# Mutating a minibinder against an Asp23/Gls24 family protein

The target was an Asp23/Gls24 family envelope stress response protein from Atribacterota.

Target sequence: MKGCEVLLEEGKVTYSFRVLQKLIECLLQSIPGVESLEKNREESIRLDARGDLLSVNLFLILTLERRVPETAWEIQKRVKEKIEKETALRVDHINIYVQGFATGHLSSFSLQGVLKT

Starting binder sequence: SEELEEIVTILIQILRQMIDLEFAEDLPDPVPVELDVSIEELLEKAQELAEKLGDPEFLEEVEQLYRAYSGVSQ

The two are predicted to dock like this:
């Protein structure tokens, strides 16, 4: 199981990446402007850690009903706050890869797919 | 066709979001967001489809997007 370890005064603490991914996934469901994780990927939340420093890569479908910059800023803020509040980890950066958009009458539109239309 | 009109409408909406993201000035810090395709690729596709439809309103929308992108593109 992939994860990371952090040294504390009391000893080592291990954080499973699977648990961190679930934490982030649940949080994303509460953020306006986020429709879902990208379903056509092996991993839609990719985590990298060096010591206690975590980098988060998110592959998302967003809605068109909210400005992307506002949605992205809120994702950055809330994911960082949640991880740093509940773990001994620090968030280095959060990269957001928008794979497509959800629409009212159509499901999601893949950006690569629309180029092939 | 009705399907092509929907696709062009959605593509124009996406392009507005991408241009907004590129040049957003009202956020405290730059946000590291990447899209799967370039604005130029989507503009070219939107032009192609709007021409296929022959609808002057869609063609005007696409021209406005080109101007917005060119005015801020360096």
């Amino acid at each position: 199981m992939k994860g990371c370890e952090v040294l504390l005064e009391e000893g080592k603490v291990t954080y499973s990446f699977r648990v961190l991914q679930k934490l982030i996934e649940c949080l994303l469901q509460s953020i306006p402007g986020v429709e879902s994780l990208e379903k056509n990927r092996e991993e839609s939340i990719r985590l990298d850690a060096r010591g206690d420093l975590l980098s988060v890569n998110l592959f998302l479908i967003l809605t068109l009903e909210r400005r992307v910059p506002e949605t992205a800023w809120e994702i950055q803020k809330r994911v960082k706050e949640k991880i740093e509040k509940e773990t001994a980890l620090r968030v280095d950066h959060i990269n957001i890869y928008v794979q497509g958009f959800a629409t009212g009458h159509l499901s999601s539109f893949s950006l690569q797919g629309v180029l092939k239309t | 066709s009705e399907e092509l009109e929907e696709i062009v409408t959605i593509l124009i909406q996406i392009l507005r979001q991408m241009i907004d993201l590129e040049f957003a000035e009202d956020l405290p810090d730059p946000v590291p967001v990447e899209l799967d395709v370039s604005i130029e690729e989507l503009l070219e596709k939107a032009q192609e489809l709007a021409e296929k439809l022959g609808d002057p309103e869609f063609l005007e929308e696409v021209e406005q997007l080109y101007r917005a992108y060119s005015g801020v593109s360096q």

All structures and mutation effects described here were computed, and none was measured in an experiment.

## The second helix and the segment leading into it

The first candidate carried K45R. In the binder's second helix, K45 lay against target L115 and hydrogen-bonded to the backbone of target L115 and T117. Predicted binding was weaker, so the starting design remained the parent, the design on which mutations were made. No reliable complex emerged. Arginine keeps the charge, but its broader tip may have fitted those backbone groups less well.

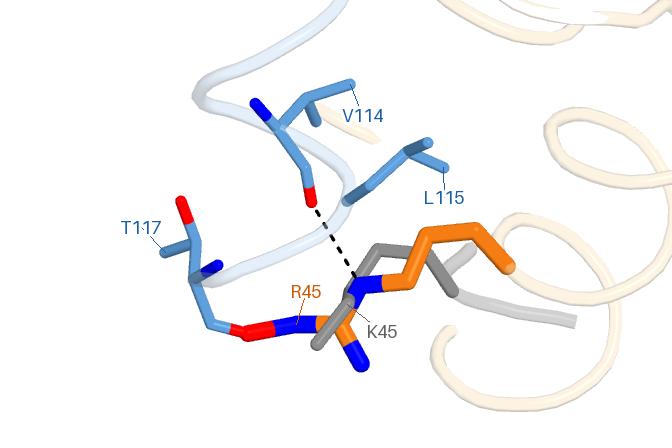
K45R beside target V114, L115 and T117, with the old side chain in gray, the new one in orange and target residues in blue. Here and below, any dashes link polar atoms that lie close in one sampled model; a bond that most other predictions lack is treated as absent in the text.

L35W changed a binder loop residue that touched target F101 and L111. Predicted affinity hardly moved, and the mutation was not kept. Tryptophan reached target V68, V98 and F101 but left L111, while binder L21 lost target V68. The larger ring apparently traded one hydrophobic contact for another.

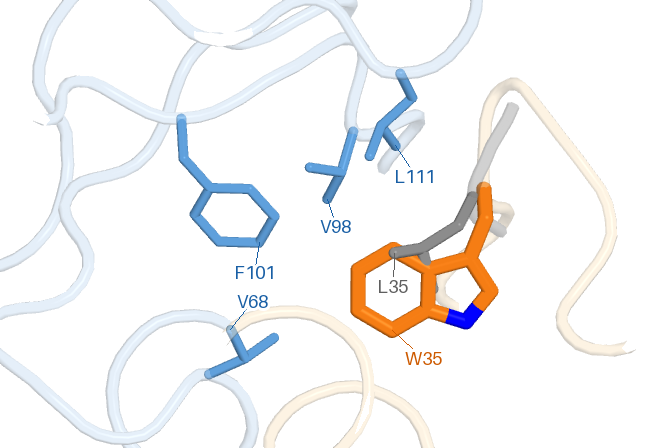
L35W with target V68, V98, F101 and L111.

The next candidate combined I7L, P32N, E34R and D36A. Binder I7 touched target F109, while P32, E34 and D36 formed backbone hydrogen bonds along the target strand bearing I96 and V98. They also met target Q76, Y97 and L111/Q112, respectively. This was a poorer predicted binder and could not be placed with confidence, so no single mutation could be blamed.

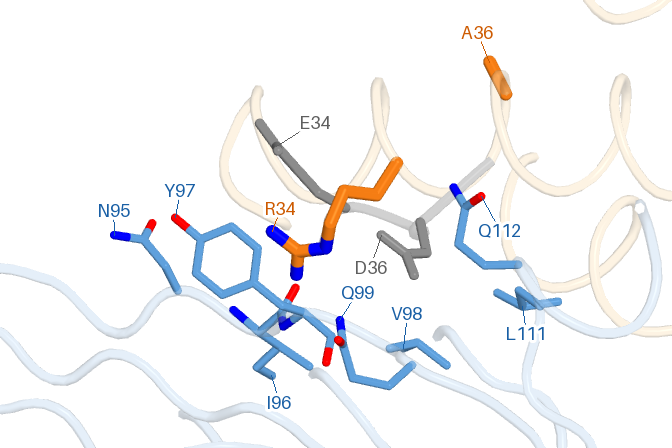
D36A and E34R laid onto the parent's pose, with target N95, I96, Y97, V98, Q99, L111 and Q112.

## Contacts with the target's helices

L11M, L27K, V33H and E41F came together. Binder L11 rested on target V114, L27 on target P69 and W73, V33 on target I96, and E41 on target L115. Predicted affinity fell sharply. There was no dependable model to inspect, but putting lysine and histidine against nonpolar surfaces was a plausible cost.

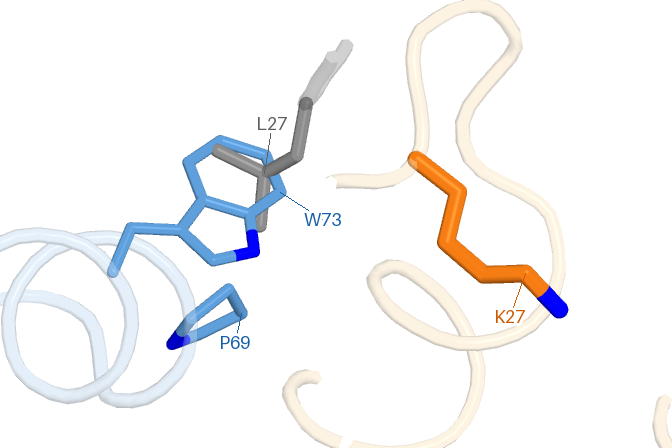
L27K with target P69 and W73.

Another candidate introduced Q13M, L21M, E41M and L49M. In the parent, Q13 contacted target L64, L21 target V68 and P69, and E41 target L115, while L49 only grazed target T117. Predicted binding was essentially unchanged, and the parent stayed. The methionines retained target L64, P69 and L115, and binder M18 picked up target V68, but binder I7, L11 and I14 lost packing. Gains and losses seemed to cancel.

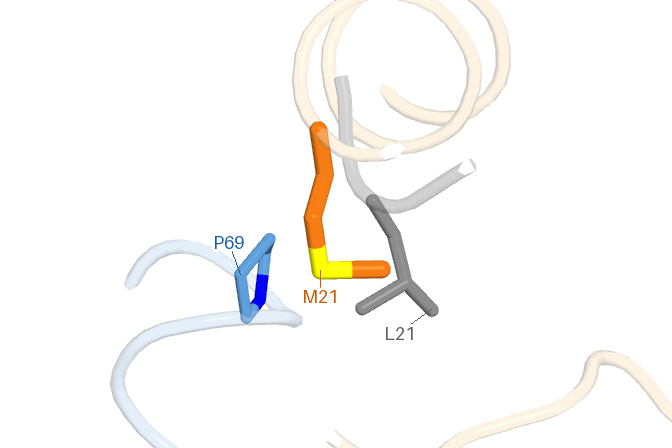
L21M with target P69, the parent laid onto the new pose.

I7S, L27V, P32L and V37N followed. Binder I7 lay on target F109, L27 on target P69 and W73, and V37 among target L111, Q112 and L115; P32 met target Q76 and the I96 backbone. The set was predicted to destabilize the complex greatly, and its bound arrangement was uncertain. Serine and asparagine may have been poor substitutes at hydrophobic contacts, though neither was tested alone.

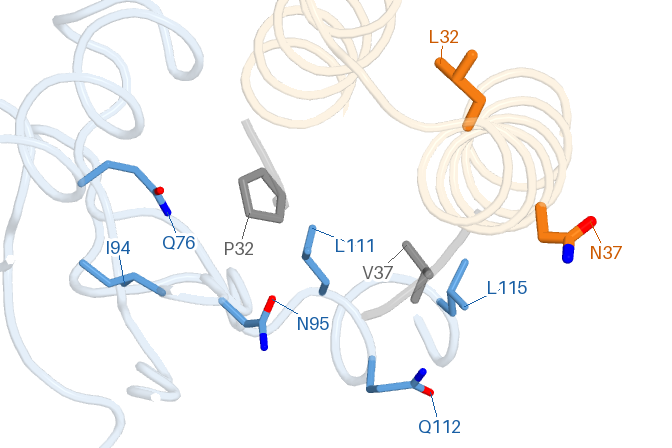
P32L and V37N laid onto the parent's pose, with target Q76, I94, N95, L111, Q112 and L115.

Q17Y altered the binder's first helix, where glutamine rested against target V68 and hydrogen-bonded to the backbone of target R66 and V68. The result was a much poorer predicted binder with no trustworthy placement. A bulky, rigid tyrosine probably could not reproduce the amide's hydrogen bonds so close to the target's main chain.

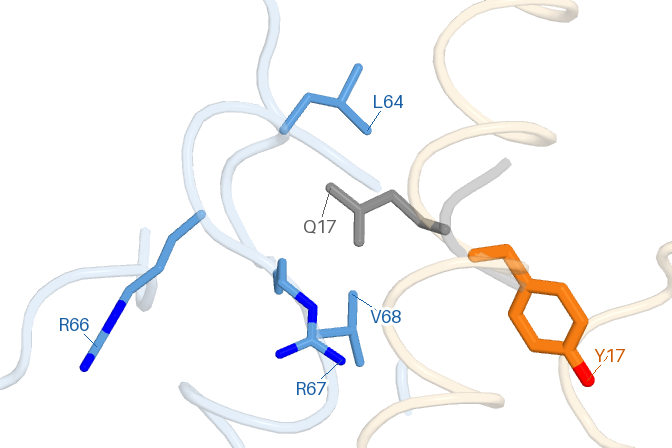
Q17Y laid onto the parent's pose, with target L64, R66, R67 and V68.

## The paired strands

P32N was then tried by itself. This proline, in the binder's short strand, touched target Q76 and shared a backbone hydrogen bond with target I96. Predicted affinity rose greatly, and the candidate became the parent. N32 kept the I96 bond, lay against target N95 and bonded through its backbone to target Q76. Nearby, binder D29 gained a hydrogen bond to target W73, and the backbone of binder P30 bonded to target Q76.

Proline restricts the backbone and lacks an amide hydrogen, so replacing it likely let this segment settle against the target strand. The same mutation had appeared in a poorer predicted binder alongside I7L, E34R and D36A, which showed how companions can mask a useful change.

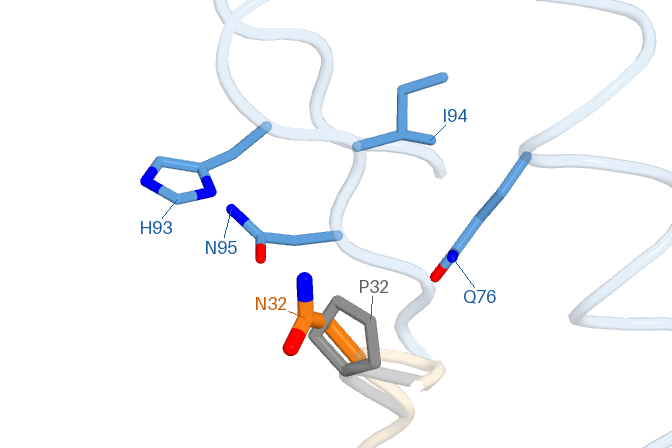
P32N with target Q76, H93, I94 and N95.

On this parent came D20A, V33A, E34P and E41K. Binder D20 formed a salt bridge with target R67 and touched P69. V33 contacted target I96, E34 paired with the backbone of target I96 and V98, and E41 met target L115. Predicted binding weakened. The salt bridge disappeared, A33 lost I96, and K41 only brushed L115. P34 still touched target Y97 but no longer paired with the strand, consistent with proline's inability to donate a backbone hydrogen bond. Any of these losses could have contributed.

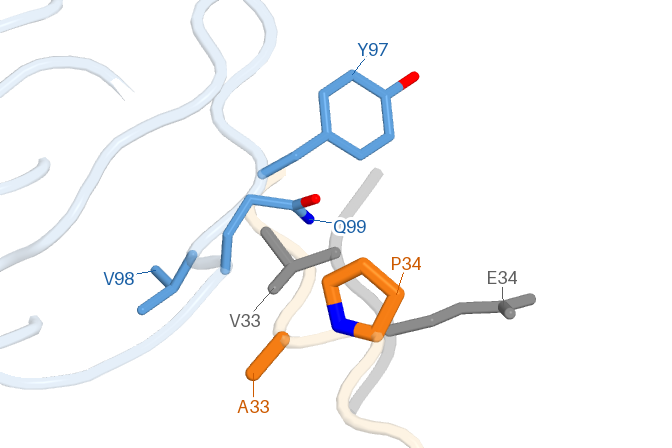
E34P and V33A with target Y97, V98 and Q99, the parent laid onto the new pose.

The following candidate held E6Q, P30K, L35K and E41K. Binder E6 skimmed target H105 and L106, the P30 backbone bonded to target Q76, L35 nestled against target V98, F101 and L111, and E41 touched target L115. Together the mutations were predicted to destabilize the complex. Q6 met H105, and K30 added contacts with target N95, I96 and Y97, but K35 had no stable partner and K41 scarcely reached L115. Losing leucine's hydrophobic packing may have outweighed the additions.

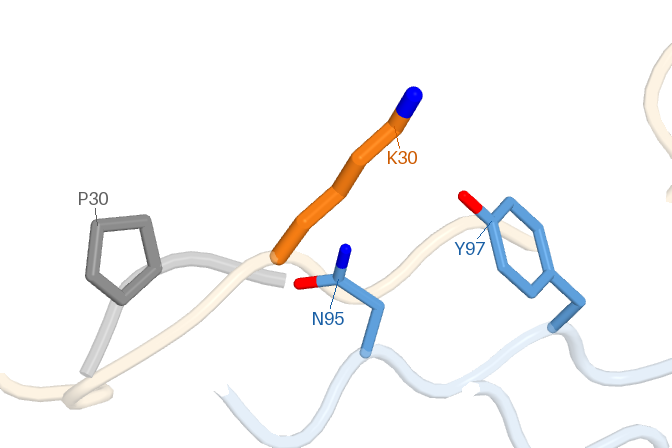
P30K with target N95 and Y97, the parent laid onto the new pose.

## The face of the first helix

I10Q replaced a binder isoleucine lying against target T103 and F109. Predicted affinity fell. Glutamine kept T103 but lost F109, suggesting that the aromatic ring was better served by a nonpolar neighbor.

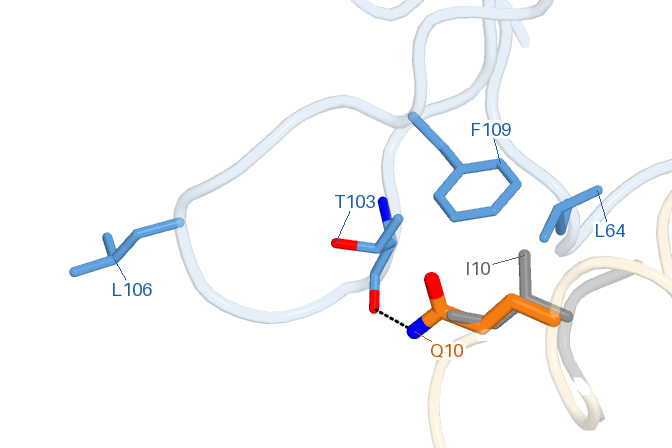
I10Q with target L64, T103, L106 and F109.

Q13T, I14T, L15I and Q17N were made further along that helix. Binder Q13 just reached target L64, I14 contacted target L64, F101, F109 and L111, and L15 had no consistent partner. Q17 bonded to the backbone of target R66 and V68. This candidate was a better predicted binder and became the parent, with P32N retained.

T13 now rested on L64, T14 kept only F101, and I15 still lacked a steady contact. N17 preserved the packing and backbone bond to V68, so a shorter amide seemed acceptable where tyrosine had not been. Elsewhere, binder L27 gained target A72 and W73, and P28 gained target Q76. Binder D26 lost its salt bridge to target R67 but also escaped the like charge of target E70. Smaller side chains may have let the binder reseat, but no individual mutation could be credited.

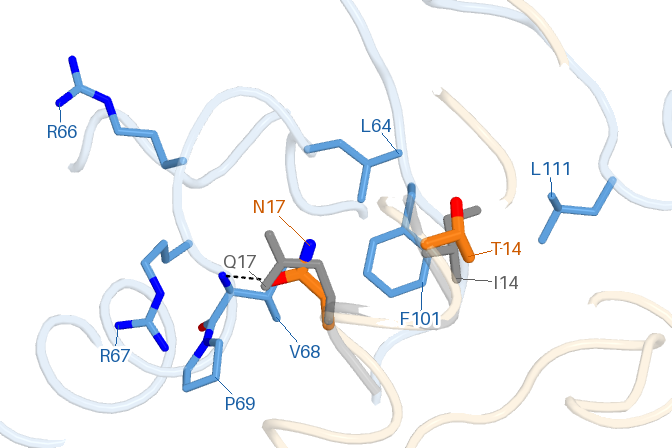
Q17N and I14T with target L64, R66, R67, V68, P69, F101 and L111.

## The helices and their connecting loops

E41Q removed the charge from a binder residue lying against target L115. Predicted binding stayed level, and the parent was retained. Glutamine made the same contact, which suggested that the charge mattered little there.

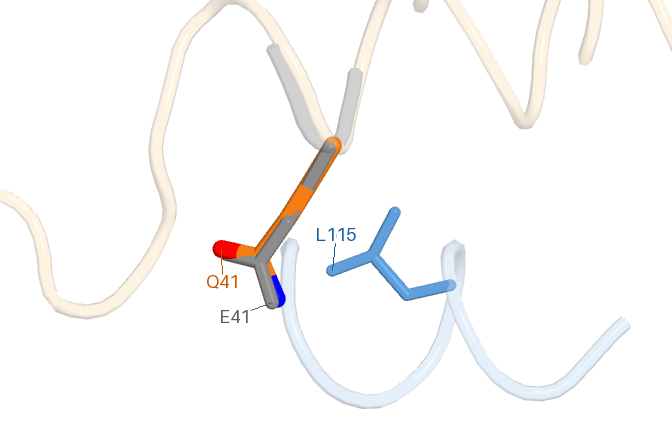
E41Q with target L115.

E6R, I10N, L21V and L27K were tested as a group. Binder E6 touched target H105, I10 target T103 and F109, L21 target V68 and P69, and L27 target A72 and W73. Predicted binding was far weaker, and the modelling did not settle on a credible complex. I10N echoed the polar substitution I10Q, and L27K had appeared in another steep decline, so lost hydrophobic packing was a reasonable but unproven explanation.

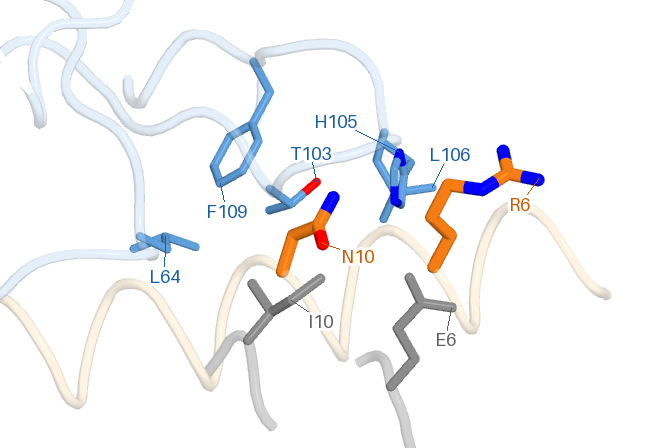
I10N and E6R with target L64, T103, H105, L106 and F109.

Next came I7S, D29G, E41S and L42F. Binder I7 lightly contacted target V114 and T117, and E41 and L42 lay on target L115. In this parent, D29 hydrogen-bonded with target Q76, H93 and the I94 backbone. Predicted affinity dropped steeply. G29 kept only a faint contact with Q76, S7 had no lasting partner, and binder L27 moved from target A72 and W73 to P69. S41 retained L115, while F42 spread across target L111, V114 and L115. Losing the aspartate's hydrogen bonds may have loosened the loop, although the other mutations could have shared the cost.

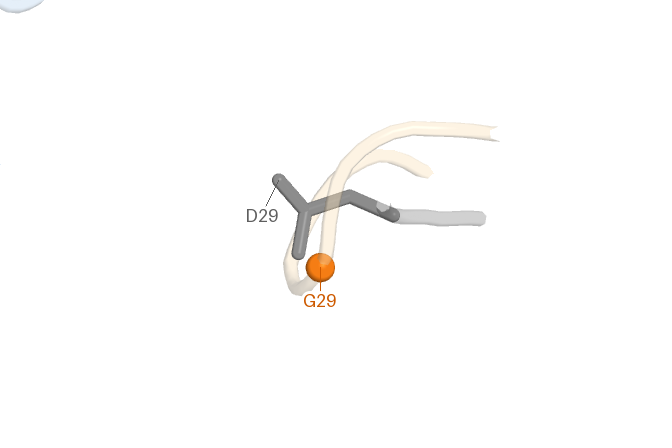
D29G, with the parent laid onto the new pose.

I7M, P28D, V31S and Y66K formed another candidate. Binder I7 skirted target V114 and T117, P28 leaned on target Q76, and V31 covered target I96; Y66, in the third helix, had no regular contact. It was a far poorer predicted binder. M7 settled on V114, but D28, S31 and K66 made no sustained contact, and binder D29 lost its bond to Q76. Although binder V33 and E34 took up contacts with I96, the polar replacements probably disturbed the seating of the loop and strand.

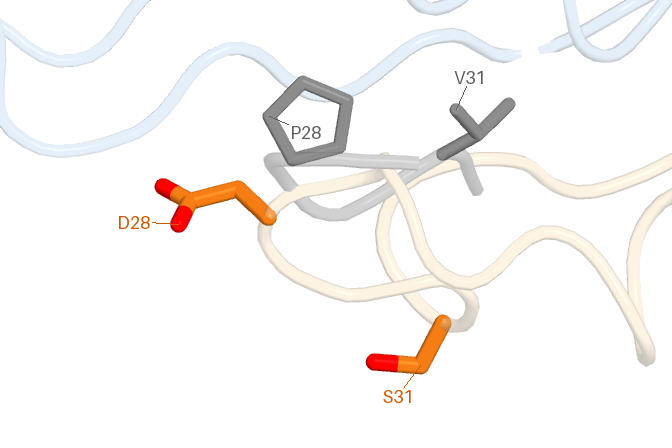
V31S and P28D, with the parent laid onto the new pose.

I10V shortened the binder side chain facing target T103 and F109. Predicted affinity was about the same, and the mutation was not carried forward. Valine held both contacts, and binder I7 gained packing against target V114. Compared with I10Q, this suggested that nonpolar character mattered more here than exact size.

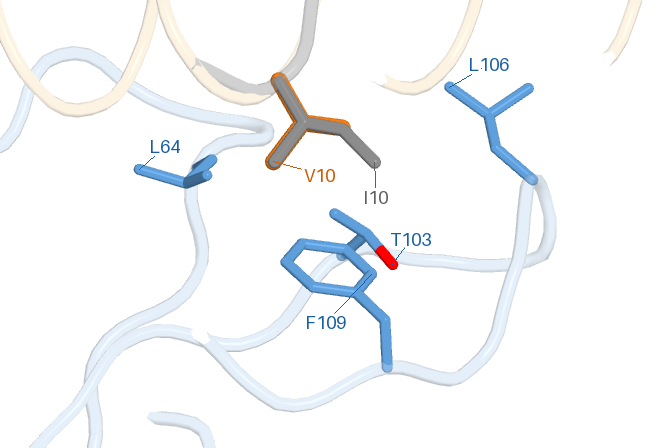
I10V with target L64, T103, L106 and F109.

## The whole interface

The best design carried Q13T, I14T, L15I, Q17N and P32N. It was a far better predicted binder than the starting design, and its interface was modelled with confidence.

Final binder sequence: SEELEEIVTILITTIRNMIDLEFAEDLPDPVNVELDVSIEELLEKAQELAEKLGDPEFLEEVEQLYRAYSGVSQ

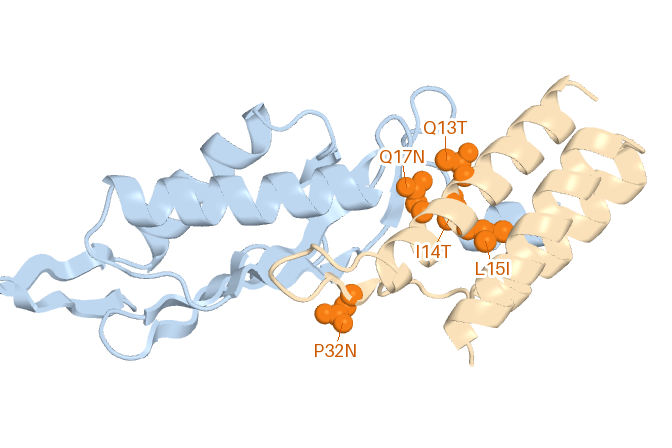
The final complex, with the target in pale blue, the binder in pale orange and side chains that differ from the start as orange spheres.

The predictions favored a binder whose residues 30 to 34 paired with the backbone of target I96 and V98. Asparagine in place of proline at binder position 32 was the only mutation that raised predicted affinity on its own. In the best model, binder D29 secured the neighboring loop through hydrogen bonds to target Q76, H93 and I94.

Around that pairing, the predictions favored nonpolar side chains: isoleucine or valine at binder position 10 against target F109, L27 against target W73, V31 against target I96, leucine or tryptophan at 35 against target F101, and V37 against target L111 and L115. Support for positions 27, 29, 31 and 37 came only from contacts and combined mutations. The preferred polar contacts were an amide at binder position 17 for the target V68 backbone, lysine at 45 for the backbone of target L115 and T117 and, less certainly, aspartate at 20 for target R67. Threonines were accommodated at binder positions 13 and 14, and position 41 did not need its charge.

On the binder, the predictions argued against glutamine at 10, tyrosine at 17, proline at 32 and arginine at 45. More tentatively, they disfavored glycine at 29, proline at 34, and charged or polar replacements for the hydrophobic residues of the loops and strand.